Interviewer: An isoleucine on one helix sits in the middle of our site, on a HEAT repeat domain-containing protein from Paenibacillus. The binder is a nanobody, and numbering runs sequentially along each chain.

The target sequence is: MINIIEELKKMSQKRGFENKDDFQQLLERCKDITLSNEDVEFLIELYFKAKNLYIRNTILKALVFCEDIDLKDFFLKAFNKERYLDMRLTAIRGYAKYATEKEVEKLMSKFIEILMKRPESTPYNYQEYELLRSVFGLPYLVNQYGYACFIQAYEQVEKQYNAMPDAFKGHFTLNERGDIVQLRSLRESKKMLDEFSSRGN

The starting nanobody is: DVQLQASGGGSVQAGGSLRLSCVASQNLSSKSWMGWYRQVPGSQRERVALIYNDKTLYAGSVEGRFTISRDNAKNSIYLQMNNLKPEDSAVYYCRALTLLNYWGQGTQVTVSS

Computed backbone of the complex, before any changes:
């Protein structure tokens, strides 16, 4: 039986480790084990050093499932660091376990401000919407907490998503553990998007 | 599988009142958002009123005229709609947000001038 964190520490001493498939796959298992304080300190340090977006996102998802360790400050810093709304929302999910409703509202106010600009600034950024509307994202928060801000954000995401052409919908989602689930094959998804583009859209 | 059955729609003159009812087939936690959305043809569904335990959330256009309530003994929520206006005409859907993909059958509300 391997110690996952000790193996990750060894692998991280080598250049280019962030892009190695075996490192990434092993890192994904961190959400399925019990993490000590030392383990969490390592993952936080790696999170702030990492340039690879996938590495940071994998660490966020792992720390969301961490119990018995107060990560309030970490998730607040992660929210302020990340730029994609799905990663900001994962940080909010982790933060909400330790924060008051008013503290969550402050972060959600910024989240909604950014969301309102998305149709103009990044039109047809459907991937962000698919992640936000997954059972790992806003539906989880809506069902976990009685906070109106989550309802408002979810309604806005649904409004903006439903306004997009059908070619940009139903490609993938996240399951309850935050794993990507394809709803269509990658080939079929590319075909739908290519067909939309070829019609002069 | 929880089913939600909405009823109480109908036609009414402007200024009138209607009461919508929604009955759940199973007990739903009072710690879940439940309530009403409405849809005018050609538009997306939009929130009218939601209730979570003692908290309520209304659309601005209906606040002060509509009242949502819950009767846990009957697994029911109600929407009392007073001072109805023609712009309130829509299909009204009952929803439990734990069932985000379920819209069920709506009930038609028609308000004539």
């Amino acid at each position: 039986m391997i110690n996952i964190i000790e193996e990750l520490k060894k692998m991280s001493q080598k250049r280019g480790f962030e892009n190695k498939d075996d490192f990434q796959q092993l890192l994904e298992r961190c959400k399925d084990i019990t993490l000590s304080n030392e383990d969490v300190e390592f993952l936080i340090e790696l999170y702030f050093k990492a340039k690879n977006l996938y590495i940071r996102n994998t660490i966020l998802k792992a720390l969301v499932f961490c119990e018995d360790i107060d990560l309030k400050d970490f998730f607040l810093k992660a929210f302020n660091k990340e730029r994609y709304l799905d990663m900001r929302l994962t940080a909010i999910r982790g933060y909400a376990k330790y924060a008051t409703e008013k503290e969550v509202e402050k972060l959600m106010s910024k989240f909604i401000e950014i969301l309102m600009k998305r149709p103009e600034s990044t039109p047809y950024n459907y991937q962000e919407y698919e992640l936000l509307r997954s059972v790992f994202g806003l539906p989880y928060l809506v069902n976990q907490y009685g906070y109106a801000c989550f309802i408002q954000a979810y309604e806005q995401v649904e409004k903006q998503y439903n306004a997009m052409p059908d070619a940009f919908k139903g490609h993938f989602t996240l399951n309850e553990r935050g794993d990507i689930v394809q709803l269509r094959s990658l080939r079929e998804s590319k075909k739908m998007l290519d067909e939309f583009s070829s019609r002069g859209n | 599988d929880v089913q939600l059955q909405a009823s109480g729609g109908g036609s009414v003159q402007a200024g009138g009142s209607l009461r919508l009812s929604c009955v759940a087939s199973q007990n739903l936690s009072s710690k879940s958002w439940m309530g009403w959305y409405r849809q005018v043809p050609g538009s997306q569904r939009e929130r009218v009123a939601l209730i979570y335990n003692d908290k309520t959330l209304y659309a601005g256009s209906v606040e002060g005229r509509f009242t949502i309530s819950r009767d846990n003994a009957k697994n029911s929520i109600y929407l009392q709609m007073n001072n109805l206006k023609p712009e309130d005409s829509a299909v009204y859907y009952c929803r439990a947000l734990t069932l985000l993909n379920y819209w069920g059958q709506g009930t038609q509300v028609t308000v004539s001038s």

What meets that isoleucine?

Designer: It is the target's Ile151, and the binder's Trp33, Leu50 and Leu57 gather around it. Nearby, the binder's Tyr37 and Arg47 engage the target's Glu155. Every structure and binding effect here is computed, so however plausible, none is a measurement.

Interviewer: Does the mutant with Leu50 to Phe and Leu57 to Phe represent a predicted improvement in binding?

Designer: No, a large regression. Both CDR2 leucines rest on the target's Ile151, and Leu57 also touches its Ala148. The mutant has no reliable pose, so its contacts are unknown, but two rings may crowd this patch.

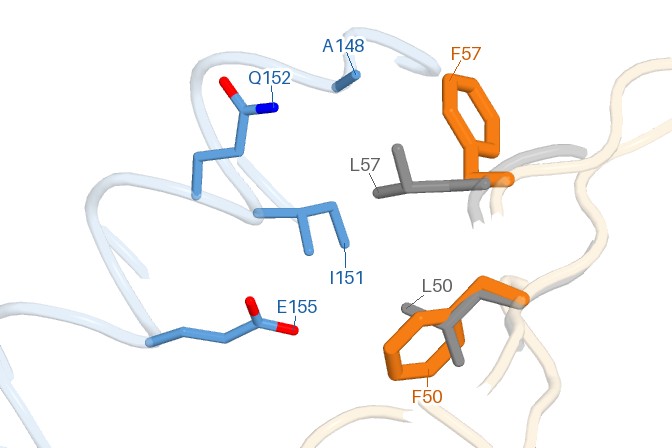
Leu50 to Phe and Leu57 to Phe, overlaid on the earlier pose near target Ala148 and Ile151, with old side chains gray, new ones orange and target residues blue. These views use one predicted model apiece and draw its polar contacts as dashes; some don't hold up in repeat predictions, and the text doesn't count them.

Interviewer: Is the binder improved by Leu50 to Lys with Thr98 to Ser?

Designer: It appears not; predicted binding worsens sharply, with no trustworthy pose. Lysine would bring charge against the target's nonpolar Ile151. In CDR3, Thr98 touches the target's Asn143 and makes a backbone hydrogen bond to it; serine could keep that bond but lacks the methyl.

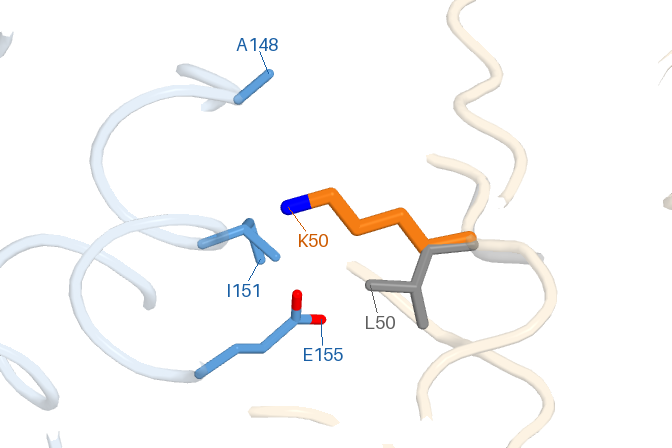
Leu50 to Lys, overlaid on the earlier pose near target Ile151 and Glu155.

Interviewer: Say whether Trp33 to Met with Thr98 to His raises predicted binding.

Designer: It doesn't; it lowers it greatly, and the placement becomes uncertain. Trp33, in CDR1, covers the target's Gly146 and Ile151. Glycine leaves room for a flat ring, which methionine may replace poorly, though histidine could also fit badly beside the target's Asn143.

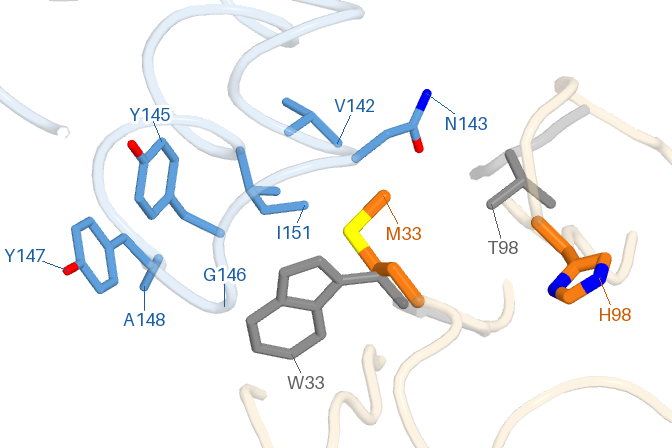
Trp33 to Met and Thr98 to His, overlaid on the earlier pose near target Asn143, Gly146 and Ile151.

Interviewer: What happens to binding with Leu50 to Glu and Leu57 to Trp?

Designer: It is predicted to get much weaker, with no dependable complex. Glutamate would put an acid against the target's Ile151 and near its Glu155, while tryptophan adds bulk by its Ala148. Either could be responsible.

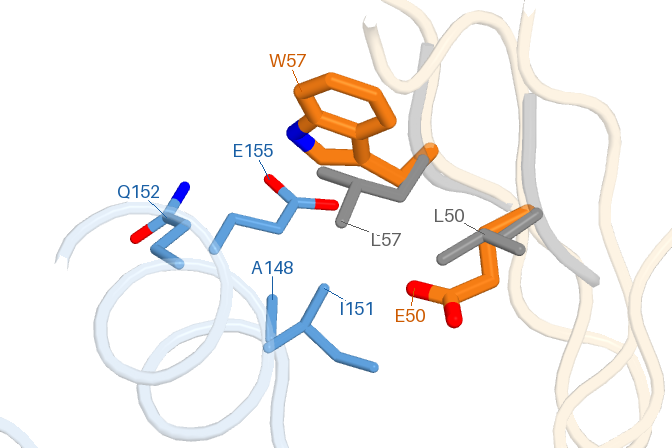
Leu50 to Glu and Leu57 to Trp, overlaid on the earlier pose near target Ala148, Ile151 and Glu155.

Interviewer: Will Leu97 to Ile with Thr98 to Asp let the binder engage more strongly?

Designer: No, far less strongly in the model, and the pose is unresolved. These CDR3 neighbours start against the target's Val142 and Asn143 respectively. Isoleucine alters the shape and aspartate adds charge, and this mutant cannot separate their effects.

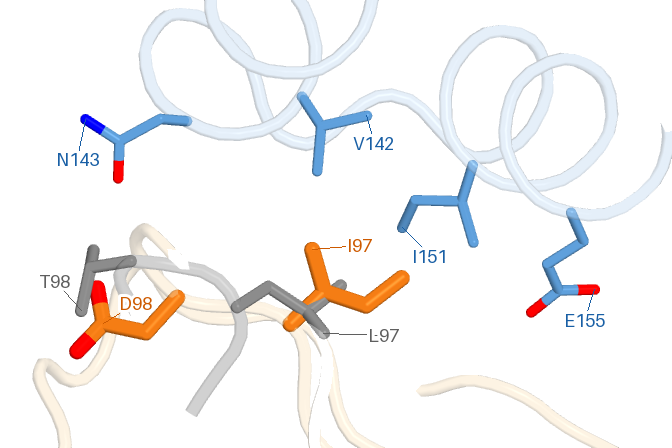
Leu97 to Ile and Thr98 to Asp beside target Val142 and Asn143.

Interviewer: Do Leu50 to His and Lys55 to Thr represent an improvement?

Designer: No, a large predicted regression, without a credible pose. Lys55, in CDR2, forms a salt bridge with the target's Glu101 and a hydrogen bond to its Gly146 backbone. Threonine is short and uncharged, and histidine offers the target's Ile151 a more polar partner.

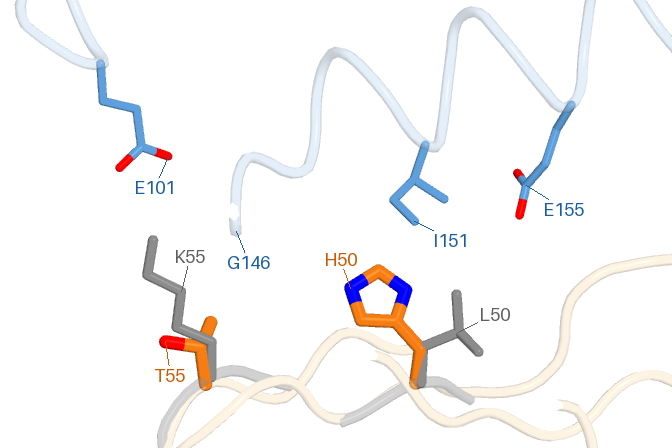
Leu50 to His and Lys55 to Thr, overlaid on the earlier pose near target Glu101, Gly146 and Ile151.

Interviewer: Is the binder improved by Trp33 to Pro with Tyr52 to Glu?

Designer: It appears not; computed binding falls steeply and the docking is uncertain. Tyr52, in CDR2, lies against the target's Tyr145 and Gly146, alongside Trp33. Both rings leave that loop, and proline may also distort the binder's backbone.

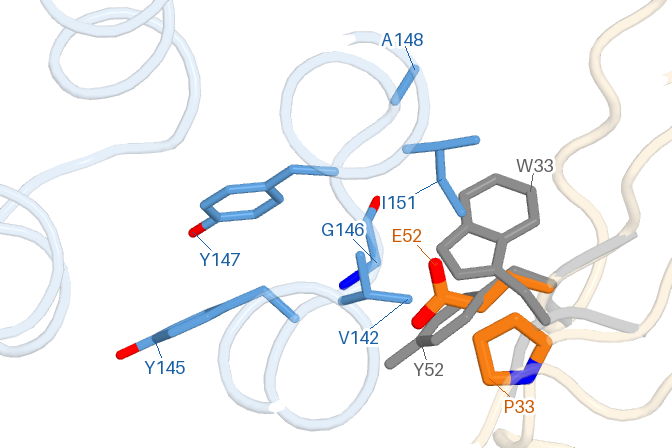
Trp33 to Pro and Tyr52 to Glu, overlaid on the earlier pose near target Tyr145, Gly146 and Ile151.

Interviewer: Say whether Trp33 to Leu with Tyr52 to Ile raises binding.

Designer: It doesn't; the prediction is far lower, with no settled pose. Both replacements are hydrophobic, so greasiness alone seems insufficient over the target's Gly146 and Ile151.

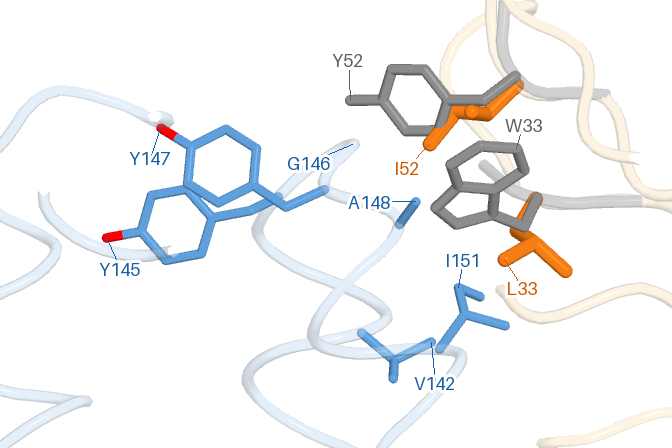
Trp33 to Leu and Tyr52 to Ile, overlaid on the earlier pose near target Tyr145, Gly146 and Ile151.

Interviewer: What happens with the reverse, Trp33 to Ile and Tyr52 to Leu?

Designer: Modelled binding again gets much weaker, and the placement is unreliable. Neither arrangement seems to reproduce the rings' coverage of the target's Gly146 loop. Every mutant lacking Trp33 has fared badly, though always with a second change.

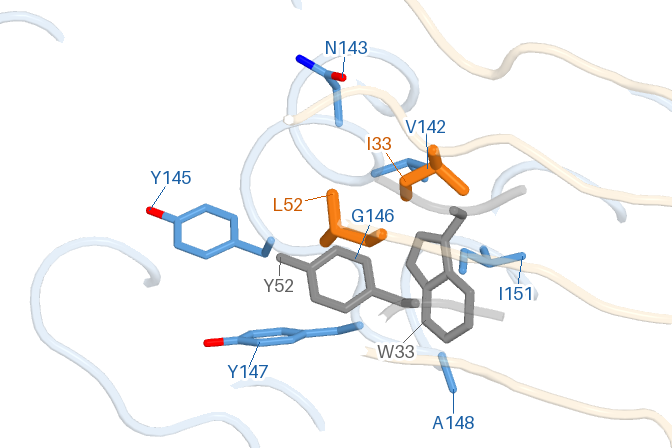
Trp33 to Ile and Tyr52 to Leu beside target Tyr145, Gly146 and Ile151.

Interviewer: Will Thr98 to Leu with Leu100 to Ile give stronger engagement?

Designer: No, it is expected to be far weaker, with no convincing complex. Leucine removes a hydroxyl beside the target's polar Asn143, and isoleucine reshapes the CDR3 contact with its Pro139. The starting design remains the current lead.

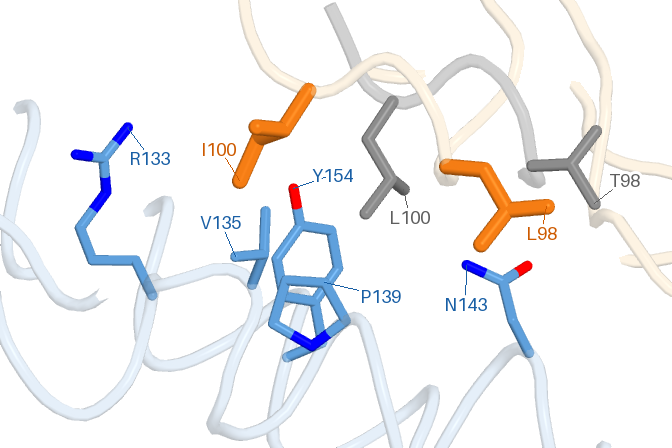
Thr98 to Leu and Leu100 to Ile beside target Pro139 and Asn143.

Interviewer: Does the mutant with Tyr52 to Arg and Leu97 to Ile represent an improvement?

Designer: Yes, a large predicted improvement, and it becomes the current lead. Arg52 keeps contact with the target's Gly146 but gives up its Tyr145. Position 97 moves from the target's Val142 to its Tyr154. Elsewhere, Trp33 picks up the target's Val142, Tyr37 settles against its Glu155, and Arg95 gains a salt bridge with its Glu158, while Leu100 leaves its Pro139.

That suggests CDR3 reseats, although neither change can take sole credit. Ile97 also appeared in the poor mutant with Asp98, so its effect may depend on its company.

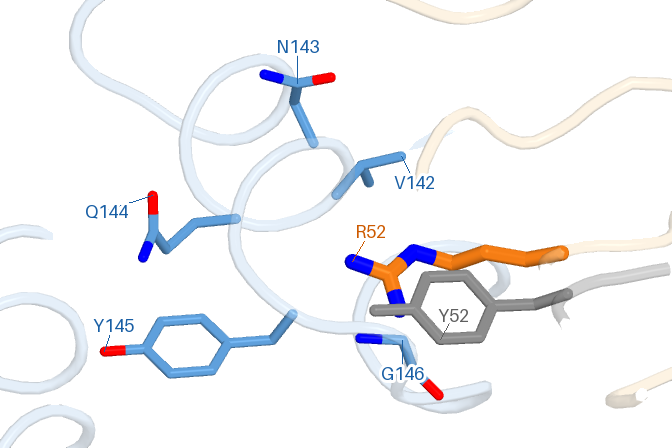
Tyr52 to Arg beside target Asn143, Tyr145 and Gly146.

Interviewer: Is that lead improved by Thr98 to Val with Asn101 to Tyr?

Designer: It appears not; predicted binding worsens greatly, leaving no reliable pose. Thr98 now only grazes the target's Pro139 and Asn143, while the binder's Asn101, in CDR3, touches and hydrogen-bonds to the target's Tyr154. A ring might crowd that spot, or losing threonine's hydroxyl might unsettle the loop.

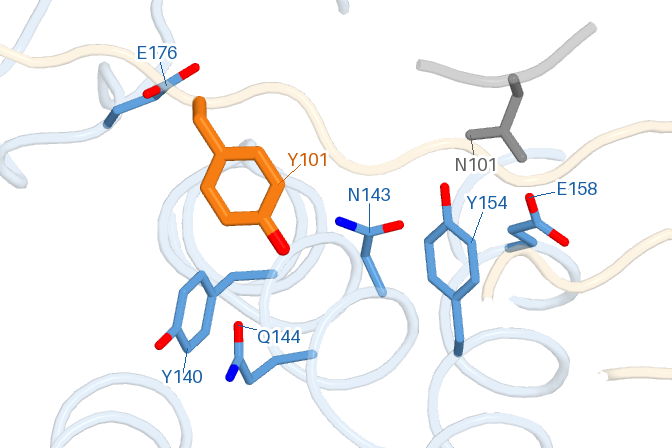
Binder Asn101 to Tyr, overlaid on the earlier pose near target Tyr154 and Glu158.

Interviewer: Say whether Leu50 to Lys with Leu99 to Glu raises binding.

Designer: It doesn't; computed binding drops heavily and the pose is undetermined. Leu50 rests on the target's Ile151 and Leu99, in CDR3, on its Tyr140. Both nonpolar contacts would receive charges, which are costly to shield from water.

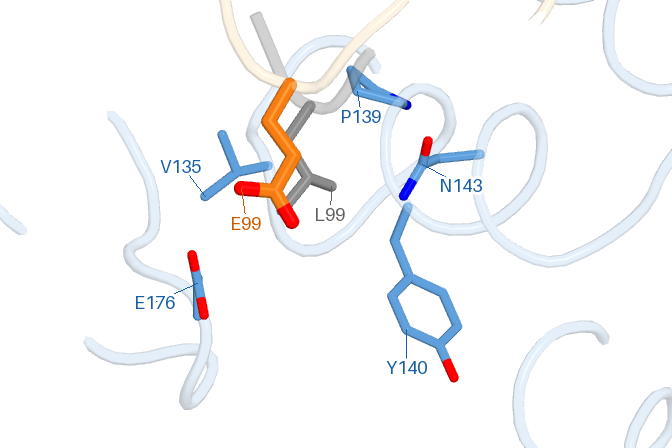
Leu99 to Glu, overlaid on the earlier pose near target Pro139, Tyr140 and Glu176.

Interviewer: What happens with Lys55 to Arg and Asn101 to Ser?

Designer: Predicted binding improves, and this becomes the current lead. Arg55 preserves the salt bridge to the target's Glu101 and the hydrogen bond to its Gly146 backbone. The binder's Ser101 loses asparagine's hydrogen bond and only brushes the target's Tyr154, and Trp33 loses the target's Val142. Arginine's broader charged group may bridge better, but the contacts don't explain the gain.

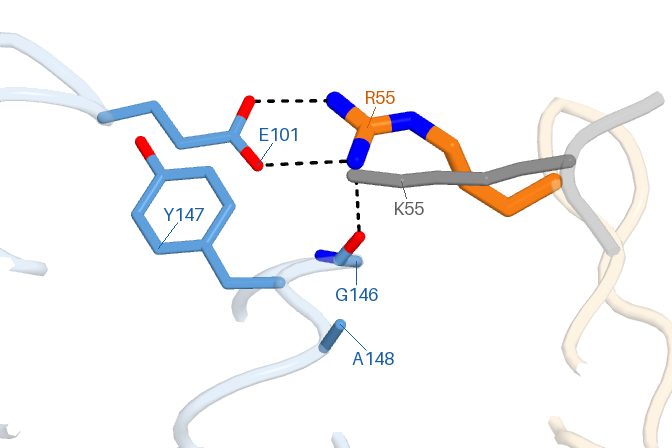
Lys55 to Arg beside target Glu101 and Gly146.

Interviewer: Will Arg55 to Leu with Arg95 to Ser strengthen engagement?

Designer: No, the model has it far weaker, with no secure placement. Arg55 pairs with the target's Glu101, while Arg95, in CDR3, pairs with its Glu158 and hydrogen-bonds to its Tyr154. Neither replacement can form a salt bridge, which plausibly explains the fall.

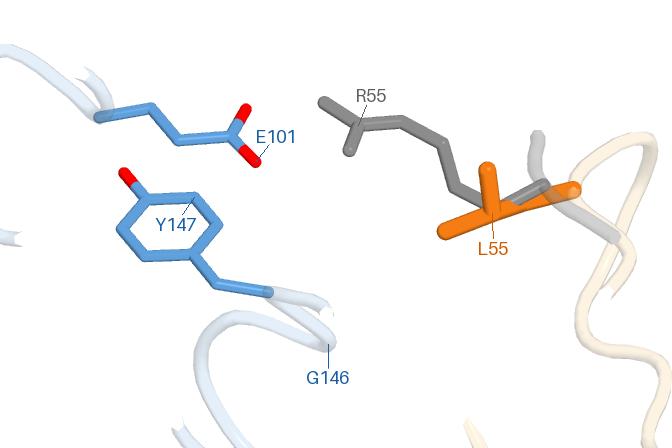
Arg55 to Leu beside target Glu101 and Gly146.

Interviewer: Do Leu57 to Arg and Arg95 to Leu represent an improvement?

Designer: No, a large predicted regression, with an uncertain pose. Net charge is unchanged, but it leaves the target's Glu158 and Tyr154 for the nonpolar patch at its Ala148 and Ile151. Where the charge sits apparently matters.

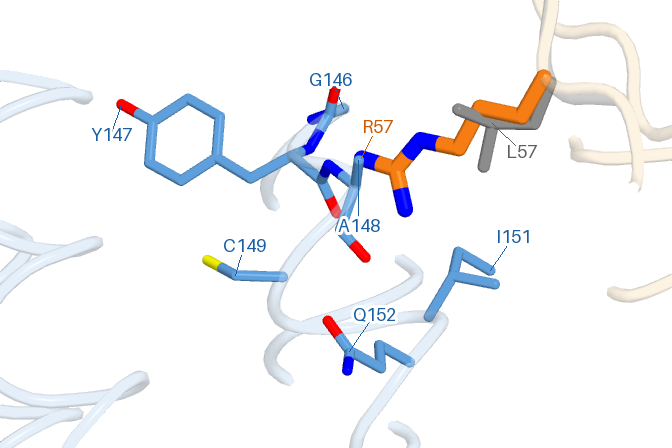
Leu57 to Arg, overlaid on the earlier pose near target Ala148 and Ile151.

Interviewer: Is the lead improved by Arg55 to His with Ser101 to Arg?

Designer: It appears not; expected binding is far worse, without a dependable complex. Histidine is shorter and mostly neutral, probably a poor partner for the target's Glu101. Meanwhile arginine adds bulk where serine just skims the target's Tyr154.

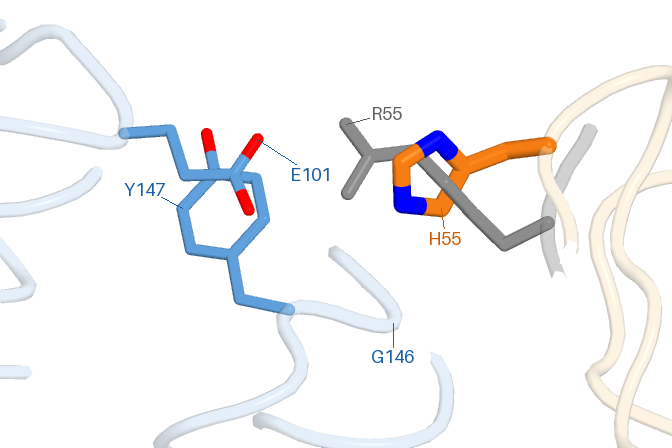
Arg55 to His beside target Glu101 and Gly146.

Interviewer: Say whether Arg52 to Ser with Leu99 to Tyr raises binding.

Designer: It doesn't; it lowers predicted binding greatly. In the current lead, Arg52 touches the target's Gly146 and hydrogen-bonds to its Asn143 backbone. Serine loses that bond and hardly reaches the glycine. Tyr99 sits against the target's Tyr140 and Asn143, which leucine only grazes. That added contact may not offset the loss at 52, or may itself be unfavorable.

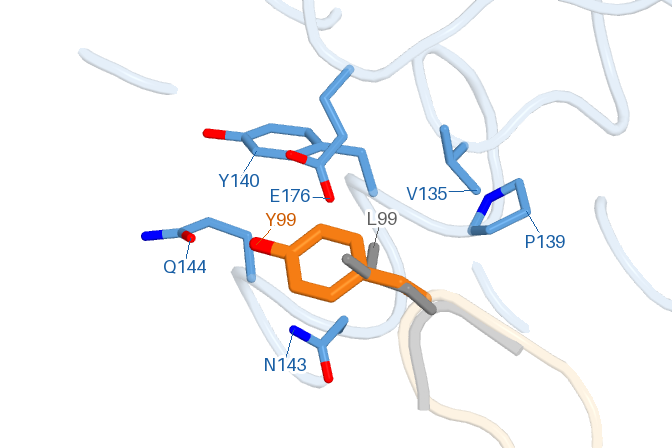
Leu99 to Tyr beside target Tyr140 and Asn143.

Interviewer: Which design comes out best overall?

Designer: The one carrying Tyr52 to Arg, Lys55 to Arg, Leu97 to Ile and Asn101 to Ser. It is predicted to bind far better than the start, with a confidently modelled interface.

Its sequence is: DVQLQASGGGSVQAGGSLRLSCVASQNLSSKSWMGWYRQVPGSQRERVALIRNDRTLYAGSVEGRFTISRDNAKNSIYLQMNNLKPEDSAVYYCRAITLLSYWGQGTQVTVSS

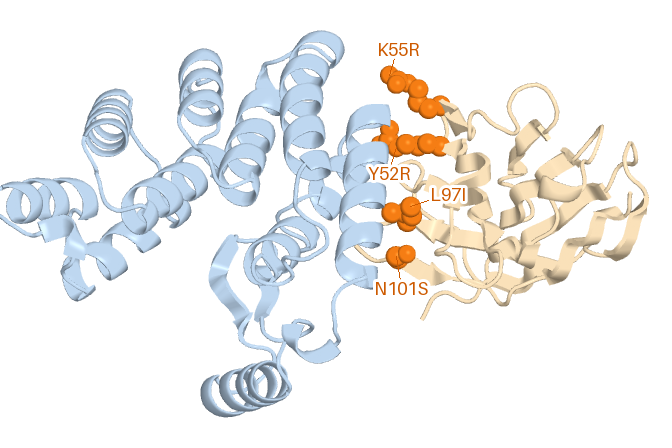
The final complex, with the target pale blue, the binder pale orange and side chains that differ from the start as orange spheres.

Interviewer: So what does this target want from a binder?

Designer: The predictions favor a nonpolar centre with polar contacts around it. Trp33, Leu50 and Leu57 cover the target's Ile151, with its Gly146 and Ala148 alongside, and Ile97 meets its Tyr154. Long, positive side chains suit the surroundings: Arg55 for the target's Glu101, Arg95 for its Glu158, Arg47 for its Glu155, and Arg52 for its Asn143 backbone. In the framework, Tyr37 also hydrogen-bonds to the target's Glu155, and Gln44 to its Asn162 and Lys159 backbone, though no mutant tests 37, 44 or 47.

Since changes always come in pairs, individual preferences are inferences. On that basis, the predictions favor keeping Thr98 and a small residue at binder position 101. They disfavor charges or rings at 50 and 57, smaller replacements for Trp33, short side chains at 52, and losing the positive charge at 55 or 95.